Our target is a carrier domain-containing protein from Paenibacillus, and the sequence here may be just one domain of it. The site spans helices and loops, where hydrophobic side chains lie among charged and polar ones.

The target: MVNLGIISQEINAIEIAESLDEILKNKLLIDTDLWGQDKYNRNFLERDVNMKARHLLKLYFEIEENFGISIPEKDIVSGEFNTISNISAIILREIKNKTTR

The starting design, a helical minibinder of 92 residues: MREIRRLFAEAQRRLKEAERQYAELKREGKVTSDKLNIVMDWIGSTILPYLKQKIEEAEANGPTPEAVADIYDIISVLTDDLNGLEASLASQ

This is the structural model for those sequences.
Amino acid sequence: MVNLGIISQEINAIEIAESLDEILKNKLLIDTDLWGQDKYNRNFLERDVNMKARHLLKLYFEIEENFGISIPEKDIVSGEFNTISNISAIILREIKNKTTR
Amino acid sequence: MREIRRLFAEAQRRLKEAERQYAELKREGKVTSDKLNIVMDWIGSTILPYLKQKIEEAEANGPTPEAVADIYDIISVLTDDLNGLEASLASQ
């Protein structure tokens, strides 16, 4: 019981961003190492990134499966589904909401 | 920049028409997944506002070849995604 709360407290935005990077590399086959030093803040629409809807869809569903959360449509409509950093914040919020209910 | 603005306006019209087609298919019970809605949200709430921002920045700062190339790269993504959305709607 308490261990689920501990897992939530030990997960942070950096660990989530690293997991997203792994999903991008291994599931979507996107070489994020080419995005440069500030890769977590690269907008998915920047020239050297150029993510398309099919990649975005796969990322969306991989996130829900790998983190056990549901991403609210409002977070896509807000335009925040556009960088690793912004998505990490969404995931962290949803993980915390799930464990504190 | 005139051609870029025309392409931007055309993309807005294409998304609006796709949204009307989606609403009709949903009313007819022909929508089988929420993938189409996610794609429309991505185009309408992320791609189009980002493209608009880049167009406005280029106009304000004086468009450089690099800024124009970046804008056309975004338009290429937008066009591909609209083409895919329209094909998916037509295949329902």

Every structure and every effect on binding that we discuss comes from computation, not experiment.

## Mutant 1: T46W and D73W

We begin with binder Thr46, on helix 2, which grazes the target's Leu45, Ile76, Gly79 and Asn82, and binder Asp73, on helix 3, which forms a salt bridge with target Arg47. Bearing tryptophan at both positions, the binder is predicted to bind less strongly, so we keep the starting design.

Trp46 reaches target residues including Phe44, Leu45 and Leu56, while Trp73 meets the target's Arg47 and Asn50. The binder's Trp42 shifts and its Val39 loses contacts, which may reflect crowding, but we cannot yet blame either substitution.

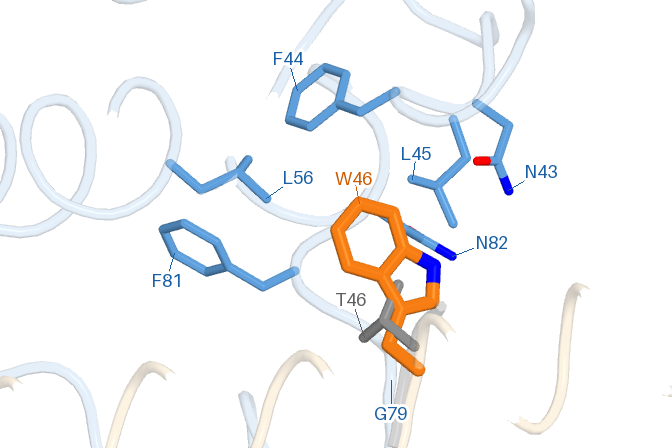
T46W beside the target's Phe44, Leu45 and Leu56, with the old side chain gray, the new one orange and target residues blue. The close-ups each come from a single predicted structure, whose polar contacts are dashed; the text follows the consensus of the predictions, so the two can differ.

## Mutant 2: D73W

Now take D73W alone, giving up that same salt bridge to target Arg47. Against the starting design, predicted binding is better, and this becomes the best design so far.

Trp73 lies against the target's Arg47 and Asn50. An indole ring offers arginine a broad surface, plausibly worth more than an exposed charge pair. We can also infer that T46W was the liability in the first mutant.

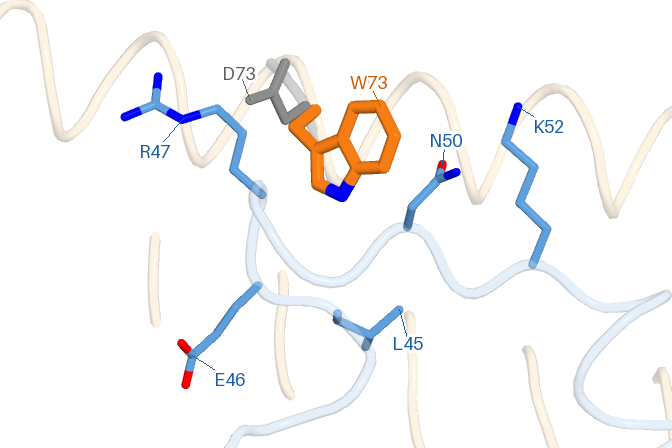
D73W with the target's Arg47 and Asn50.

## Mutant 3: A69K and S88T

On binder helix 3, Ala69 just brushes target Arg47, and Ser88 has no lasting contact. Set against the best design so far, this mutant is about equal in modelled binding, and we leave it behind. Lys69 rests against Arg47, perhaps offsetting extra packing with like-charge repulsion, and Thr88 stays off the interface.

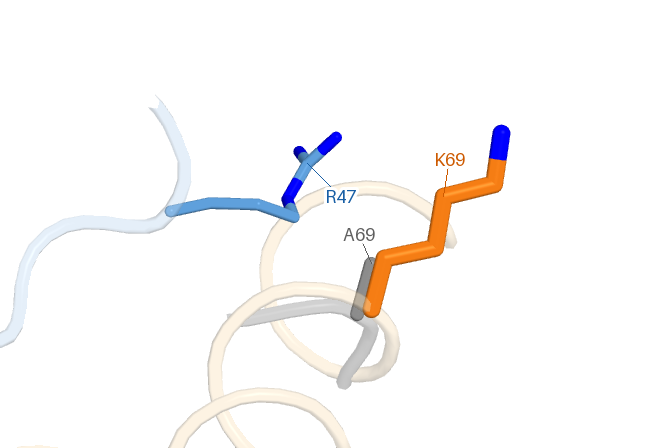
A69K next to target Arg47.

## Mutant 4: Q21L and T46W

Binder Gln21, on helix 1, has no regular partner on the target, and Thr46 only skims the area around target Leu45 and Gly79. With both substitutions, the binder is expected to bind far less strongly, and we keep neither.

No reliable bound arrangement emerges, so contacts cannot explain the loss. It echoes our first experience of T46W, though Q21L may contribute.

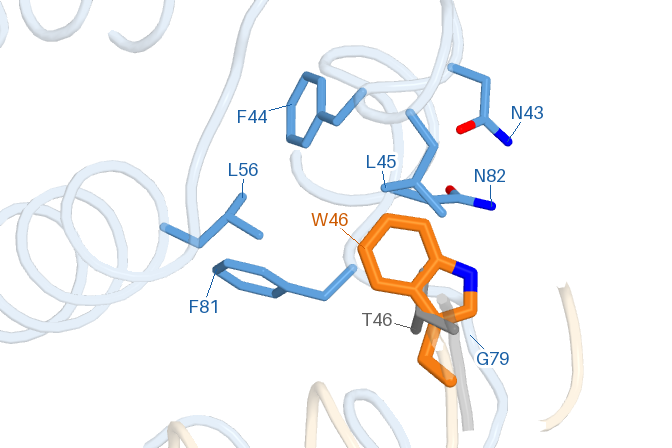
T46W among the target's Phe44, Leu45, Gly79 and Asn82.

## Mutant 5: Y50S and W73Q

Here small or flexible polar side chains replace binder Tyr50, which lies on target Asn43 and Leu45, and binder Trp73, which lies on target Arg47 and Asn50. Relative to the best design so far, computed binding is far worse, so both rings stay.

The mutant cannot be placed on the target with confidence. Lost aromatic packing is a reasonable guess, but we cannot apportion it between the positions.

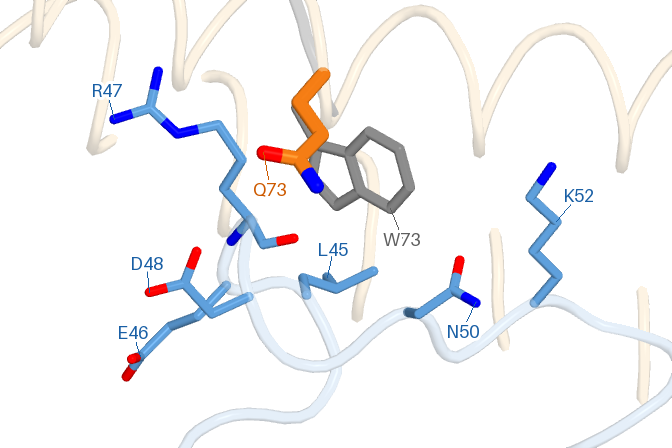
W73Q, laid onto the earlier design's pose, near target Arg47 and Asn50.

## Mutant 6: T46I and Y50V

Next we put branched hydrophobic residues on helix 2, replacing the lightly engaged Thr46 and the Tyr50 that covers target Asn43 and Leu45. Compared with the best design so far, the mutant proves inferior in predicted binding and is dropped.

Ile46 packs against the target's Leu45 and Gly79, while Val50 keeps Leu45 but loses Asn43. Valine's shorter reach may be the cost, although neither substitution is tested alone.

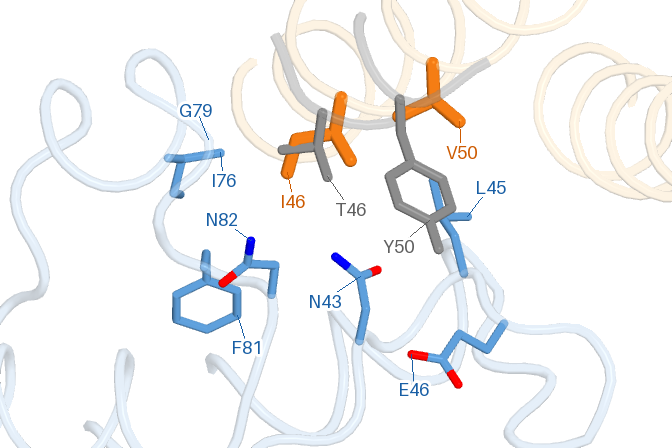
T46I and Y50V with the target's Asn43, Leu45 and Gly79.

## Mutant 7: D80T and D81L

On binder helix 3, Asp80 grazes target Lys52, and Asp81 sits against target Ala53, hydrogen bonding to its backbone. Carrying these substitutions, the binder is predicted to bind more strongly, and both join D73W in the best design so far.

Thr80 now meets target Ala53, and Leu81 spans Ala53 and Leu57. Binder Trp42 also gains target Phe81, though some helix 2 contacts are lost. The likely lesson is that this hydrophobic stretch of target helix prefers a nonpolar neighbour to a carboxylate.

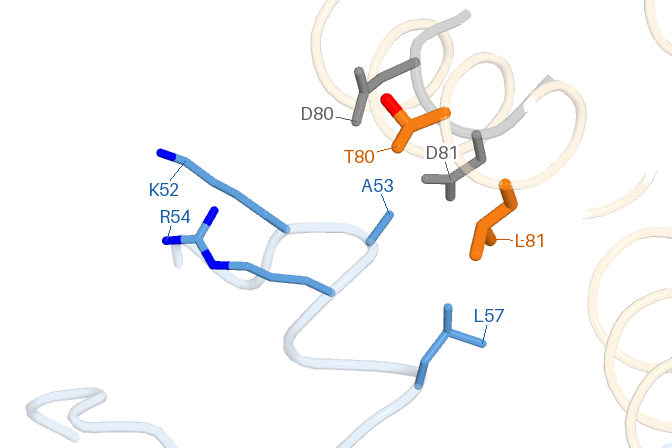
D80T and D81L facing target Lys52, Ala53 and Leu57.

## Mutant 8: W42M and V77Y

Binder Trp42 contacts the target's Leu56, Ile76 and Phe81, with a hydrogen bond to the Phe81 backbone. Binder Val77 rests on target Ala53. The predicted result, against the best design so far, is much weaker binding, and we discard the pair.

Met42 touches target Leu56, Tyr60 and Phe81 without that hydrogen bond, and Tyr77 spreads over target Leu45, Lys52, Ala53 and Leu56. Tyrosine may be too bulky here, or the indole may be missed.

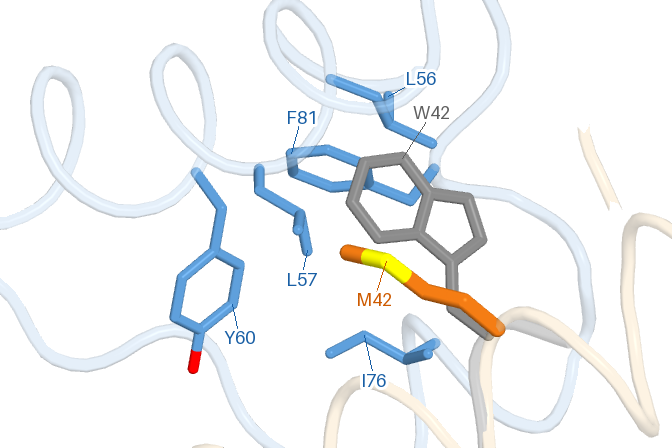
W42M among target Leu56, Tyr60, Ile76 and Phe81.

## Mutant 9: K35I and Y50Q

Binder Lys35, on helix 2, lies along target Tyr60 and Phe61 and pairs with Glu64, while binder Tyr50 covers target Asn43 and Leu45. Placed beside the best design so far, this mutant shows much the same computed binding and is not adopted.

Ile35 keeps the aromatic neighbours without the salt bridge. Gln50 keeps Leu45 and hydrogen bonds to Asn43, so each may be an adequate substitute.

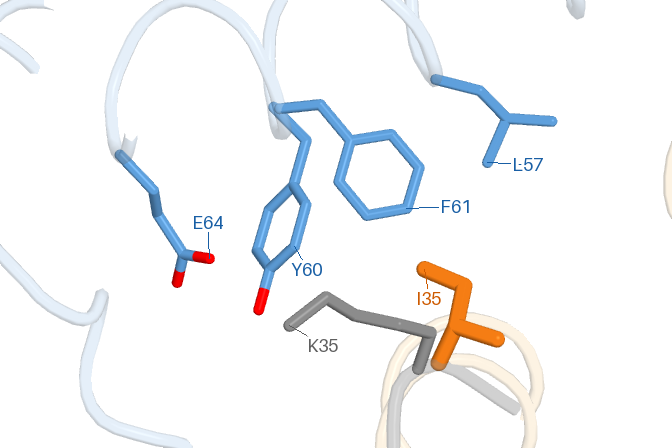
K35I with the target's Tyr60, Phe61 and Glu64.

## Mutant 10: D70E and L81V

On helix 3 we lengthen Asp70, which forms a salt bridge with target Arg47, and shorten Leu81, which spans target Ala53 and Leu57. So altered, the binder is expected to bind less strongly, and we go back.

Glu70 trades the salt bridge for packing and a backbone hydrogen bond with Arg47. Val81 no longer reaches Leu57, and binder Trp42 loses target Phe81. Any of these could matter.

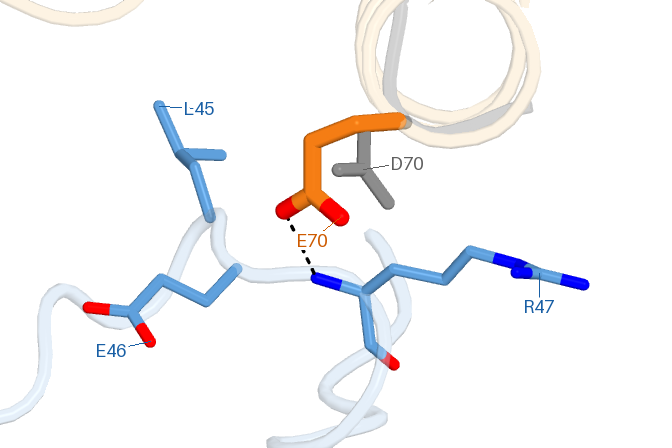
D70E near target Leu45, Glu46 and Arg47.

## Mutant 11: I38L and D70E

The same change to Asp70, the partner of target Arg47, now comes with one at binder Ile38, which touches target Tyr60 and Ile76 from helix 2. Modelled binding comes out worse than for the best design so far, and neither is kept.

Leu38 loses Ile76, and Glu70 again lacks the salt bridge. That repetition casts suspicion on D70E without isolating it.

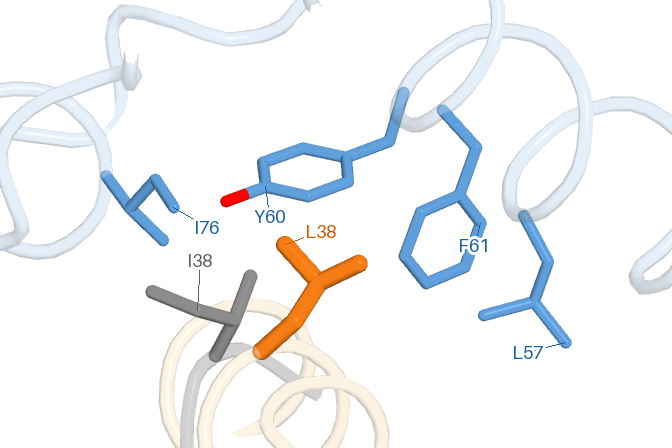
I38L beside the target's Tyr60 and Ile76.

## Mutant 12: I43L

Binder Ile43, on helix 2, makes no persistent contact with the target. When we compare its leucine mutant with the best design so far, predicted binding is essentially indistinguishable, and isoleucine stays. Leu43 is just as disengaged, which probably explains the result.

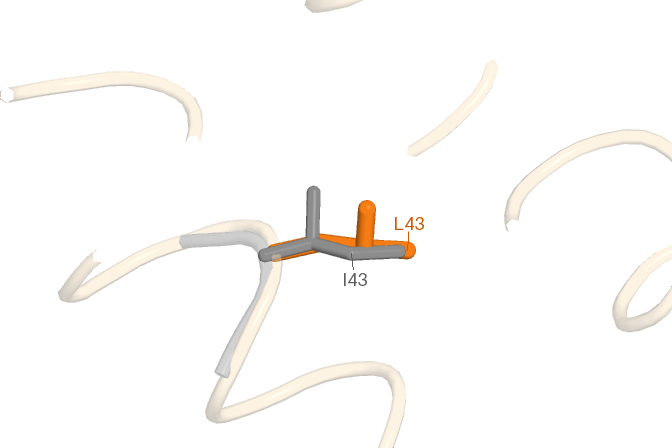
I43L, with no target residue close enough to be drawn.

## Mutant 13: D41G and L81M

Binder Asp41, on helix 2, touches target Val77 and the similarly charged Glu73, while binder Leu81 covers target Ala53 and Leu57. With both replaced, the binder is computed to bind about as strongly, so we keep what we had.

Gly41 removes the charge conflict but gives up packing, and Met81 holds Leu57 but not Ala53. Binder Thr46 gains a hydrogen bond to the backbone of target Ile76. Gains and losses may simply cancel.

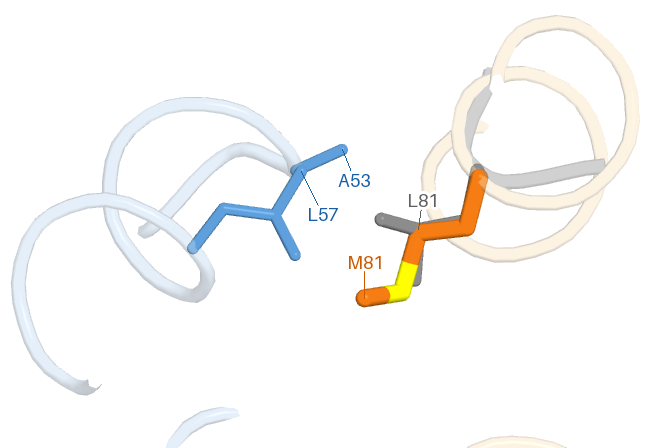
L81M with target Ala53 and Leu57.

## Mutant 14: K35Y and W42M

We return to Lys35, by the target's Tyr60, Phe61 and Glu64, and Trp42, by its Leu56, Ile76 and Phe81. This mutant and the best design so far are roughly equivalent in predicted binding, and nothing carries forward.

Tyr35 moves onto target Leu57, and Met42 meets target Leu57, Tyr60 and Phe81. Since methionine is tolerated here, V77Y looks the likelier cause of the large loss in mutant 8.

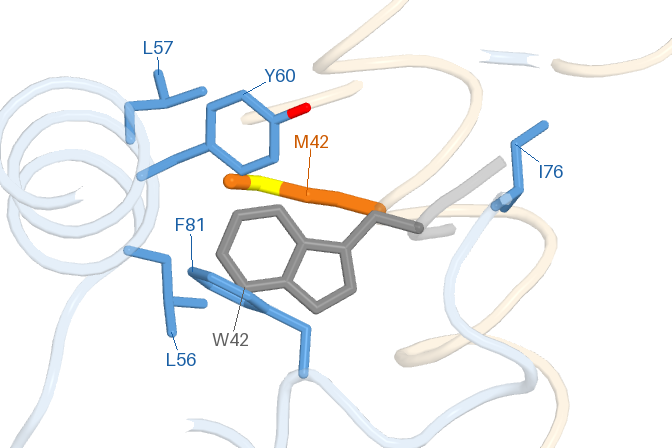
W42M with the target's Leu57, Tyr60 and Phe81.

## Mutant 15: I43L and T46W

Now we combine two familiar substitutions, at Ile43, which has no stable target contact, and Thr46, which brushes target Leu45, Ile76 and the loop from Gly79 to Asn82. Set against the best design so far, the mutant is superior in predicted binding, and we keep both.

Trp46 packs against target Phe44, Leu45, Leu56, Gly79 and Asn82, just as in mutant 1, and Leu43 remains disengaged. These contacts do not explain the reversal. Perhaps Leu43, or the changes at binder positions 80 and 81, help accommodate the large ring.

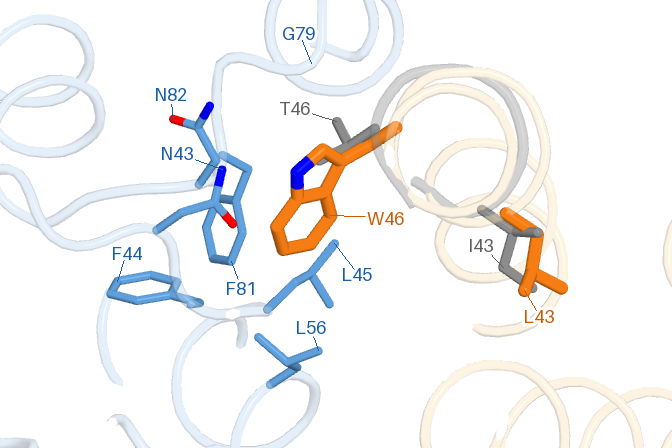
T46W and I43L with target Phe44, Leu45, Leu56 and Asn82.

## Mutant 16: L81E

Binder Leu81, lying on target Ala53 and Leu57, becomes glutamate. Bearing L81E, the binder is predicted to bind far less strongly, so leucine stays.

We have no trustworthy complex to inspect. Still, burying a charge against nonpolar side chains is costly, an interpretation that fits the earlier gain when Asp81 was replaced.

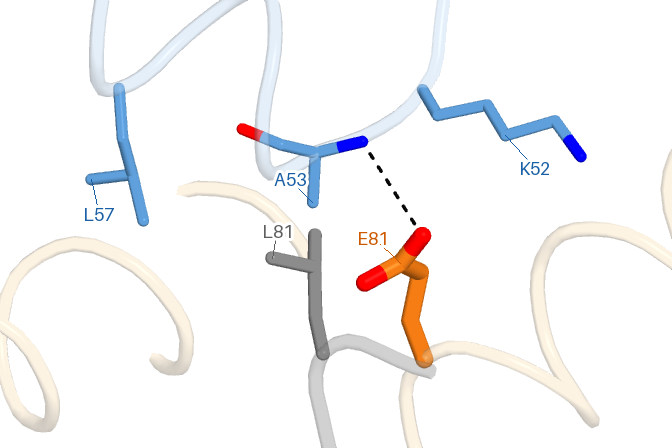
L81E near the target's Lys52, Ala53 and Leu57.

## Mutant 17: P49G and T80D

Binder Pro49 sits in helix 2 without a lasting target contact, and Thr80, which returns to aspartate, rests on target Ala53. Against the best design so far, computed binding is better, and both are kept.

Gly49 stays off the target and Asp80 only grazes Ala53. Elsewhere, binder Lys35 gains a hydrogen bond to target Tyr60 and a salt bridge to Glu64, and binder Asp41 leaves target Glu73. Removing proline may let helix 2 settle differently, though we cannot separate the substitutions.

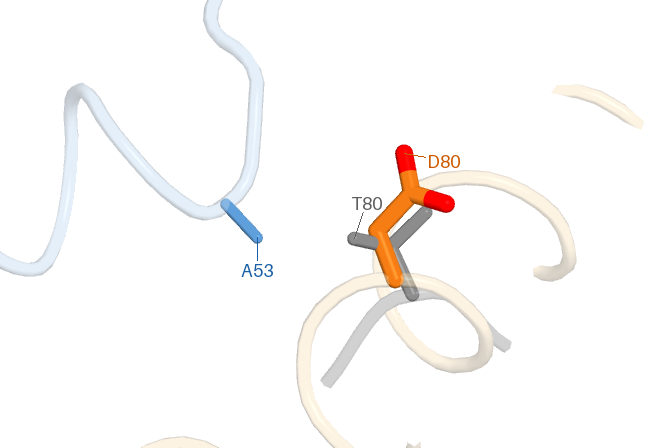
T80D beside target Ala53.

## What this target wants

That mutant is our overall best. It carries I43L, T46W, P49G, D73W and D81L, and is predicted to bind far better than the start, with a confidently modelled interface.

The final design: MREIRRLFAEAQRRLKEAERQYAELKREGKVTSDKLNIVMDWLGSWILGYLKQKIEEAEANGPTPEAVADIYWIISVLTDLLNGLEASLASQ

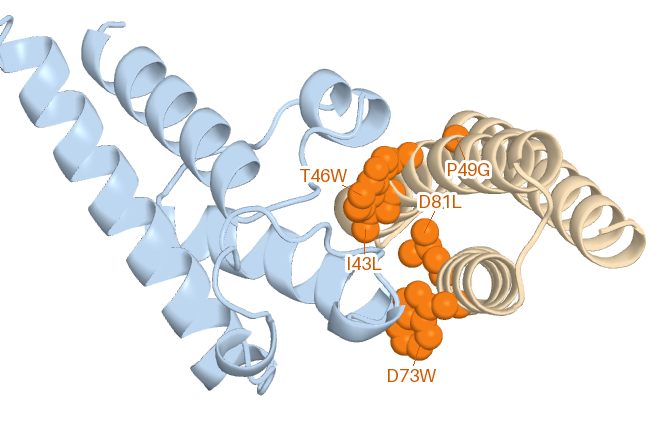
The final complex, with the target pale blue, the binder pale orange and side chains that differ from the start as orange spheres.

The predictions favor a broad hydrophobic face on binder helix 2. In the final model, Leu36, Val39, Met40 and the now engaged Leu43 together cover the target's Leu56, Leu57, Tyr60, Phe61 and Phe81. Trp42 reaches target Tyr60, Ile76 and Val77, and Trp46 lies between target Leu45 and the loop around Phe81, though that tryptophan helps only in a suitable background. Binder positions 35, 42 and 50 allow some variety, with position 50 faring better in mutants with tyrosine or glutamine than with shorter side chains.

On helix 3, the predictions favor tryptophan at 73 against target Arg47 and Asn50, probably aspartate at 70 for the salt bridge, a compact residue at 77, and leucine or a similarly long nonpolar residue at 81, by target Ala53. They suggest caution over bulk at 77 and over stripping the rings from 50 and 73 together, and they weigh most clearly against a negative charge at 81.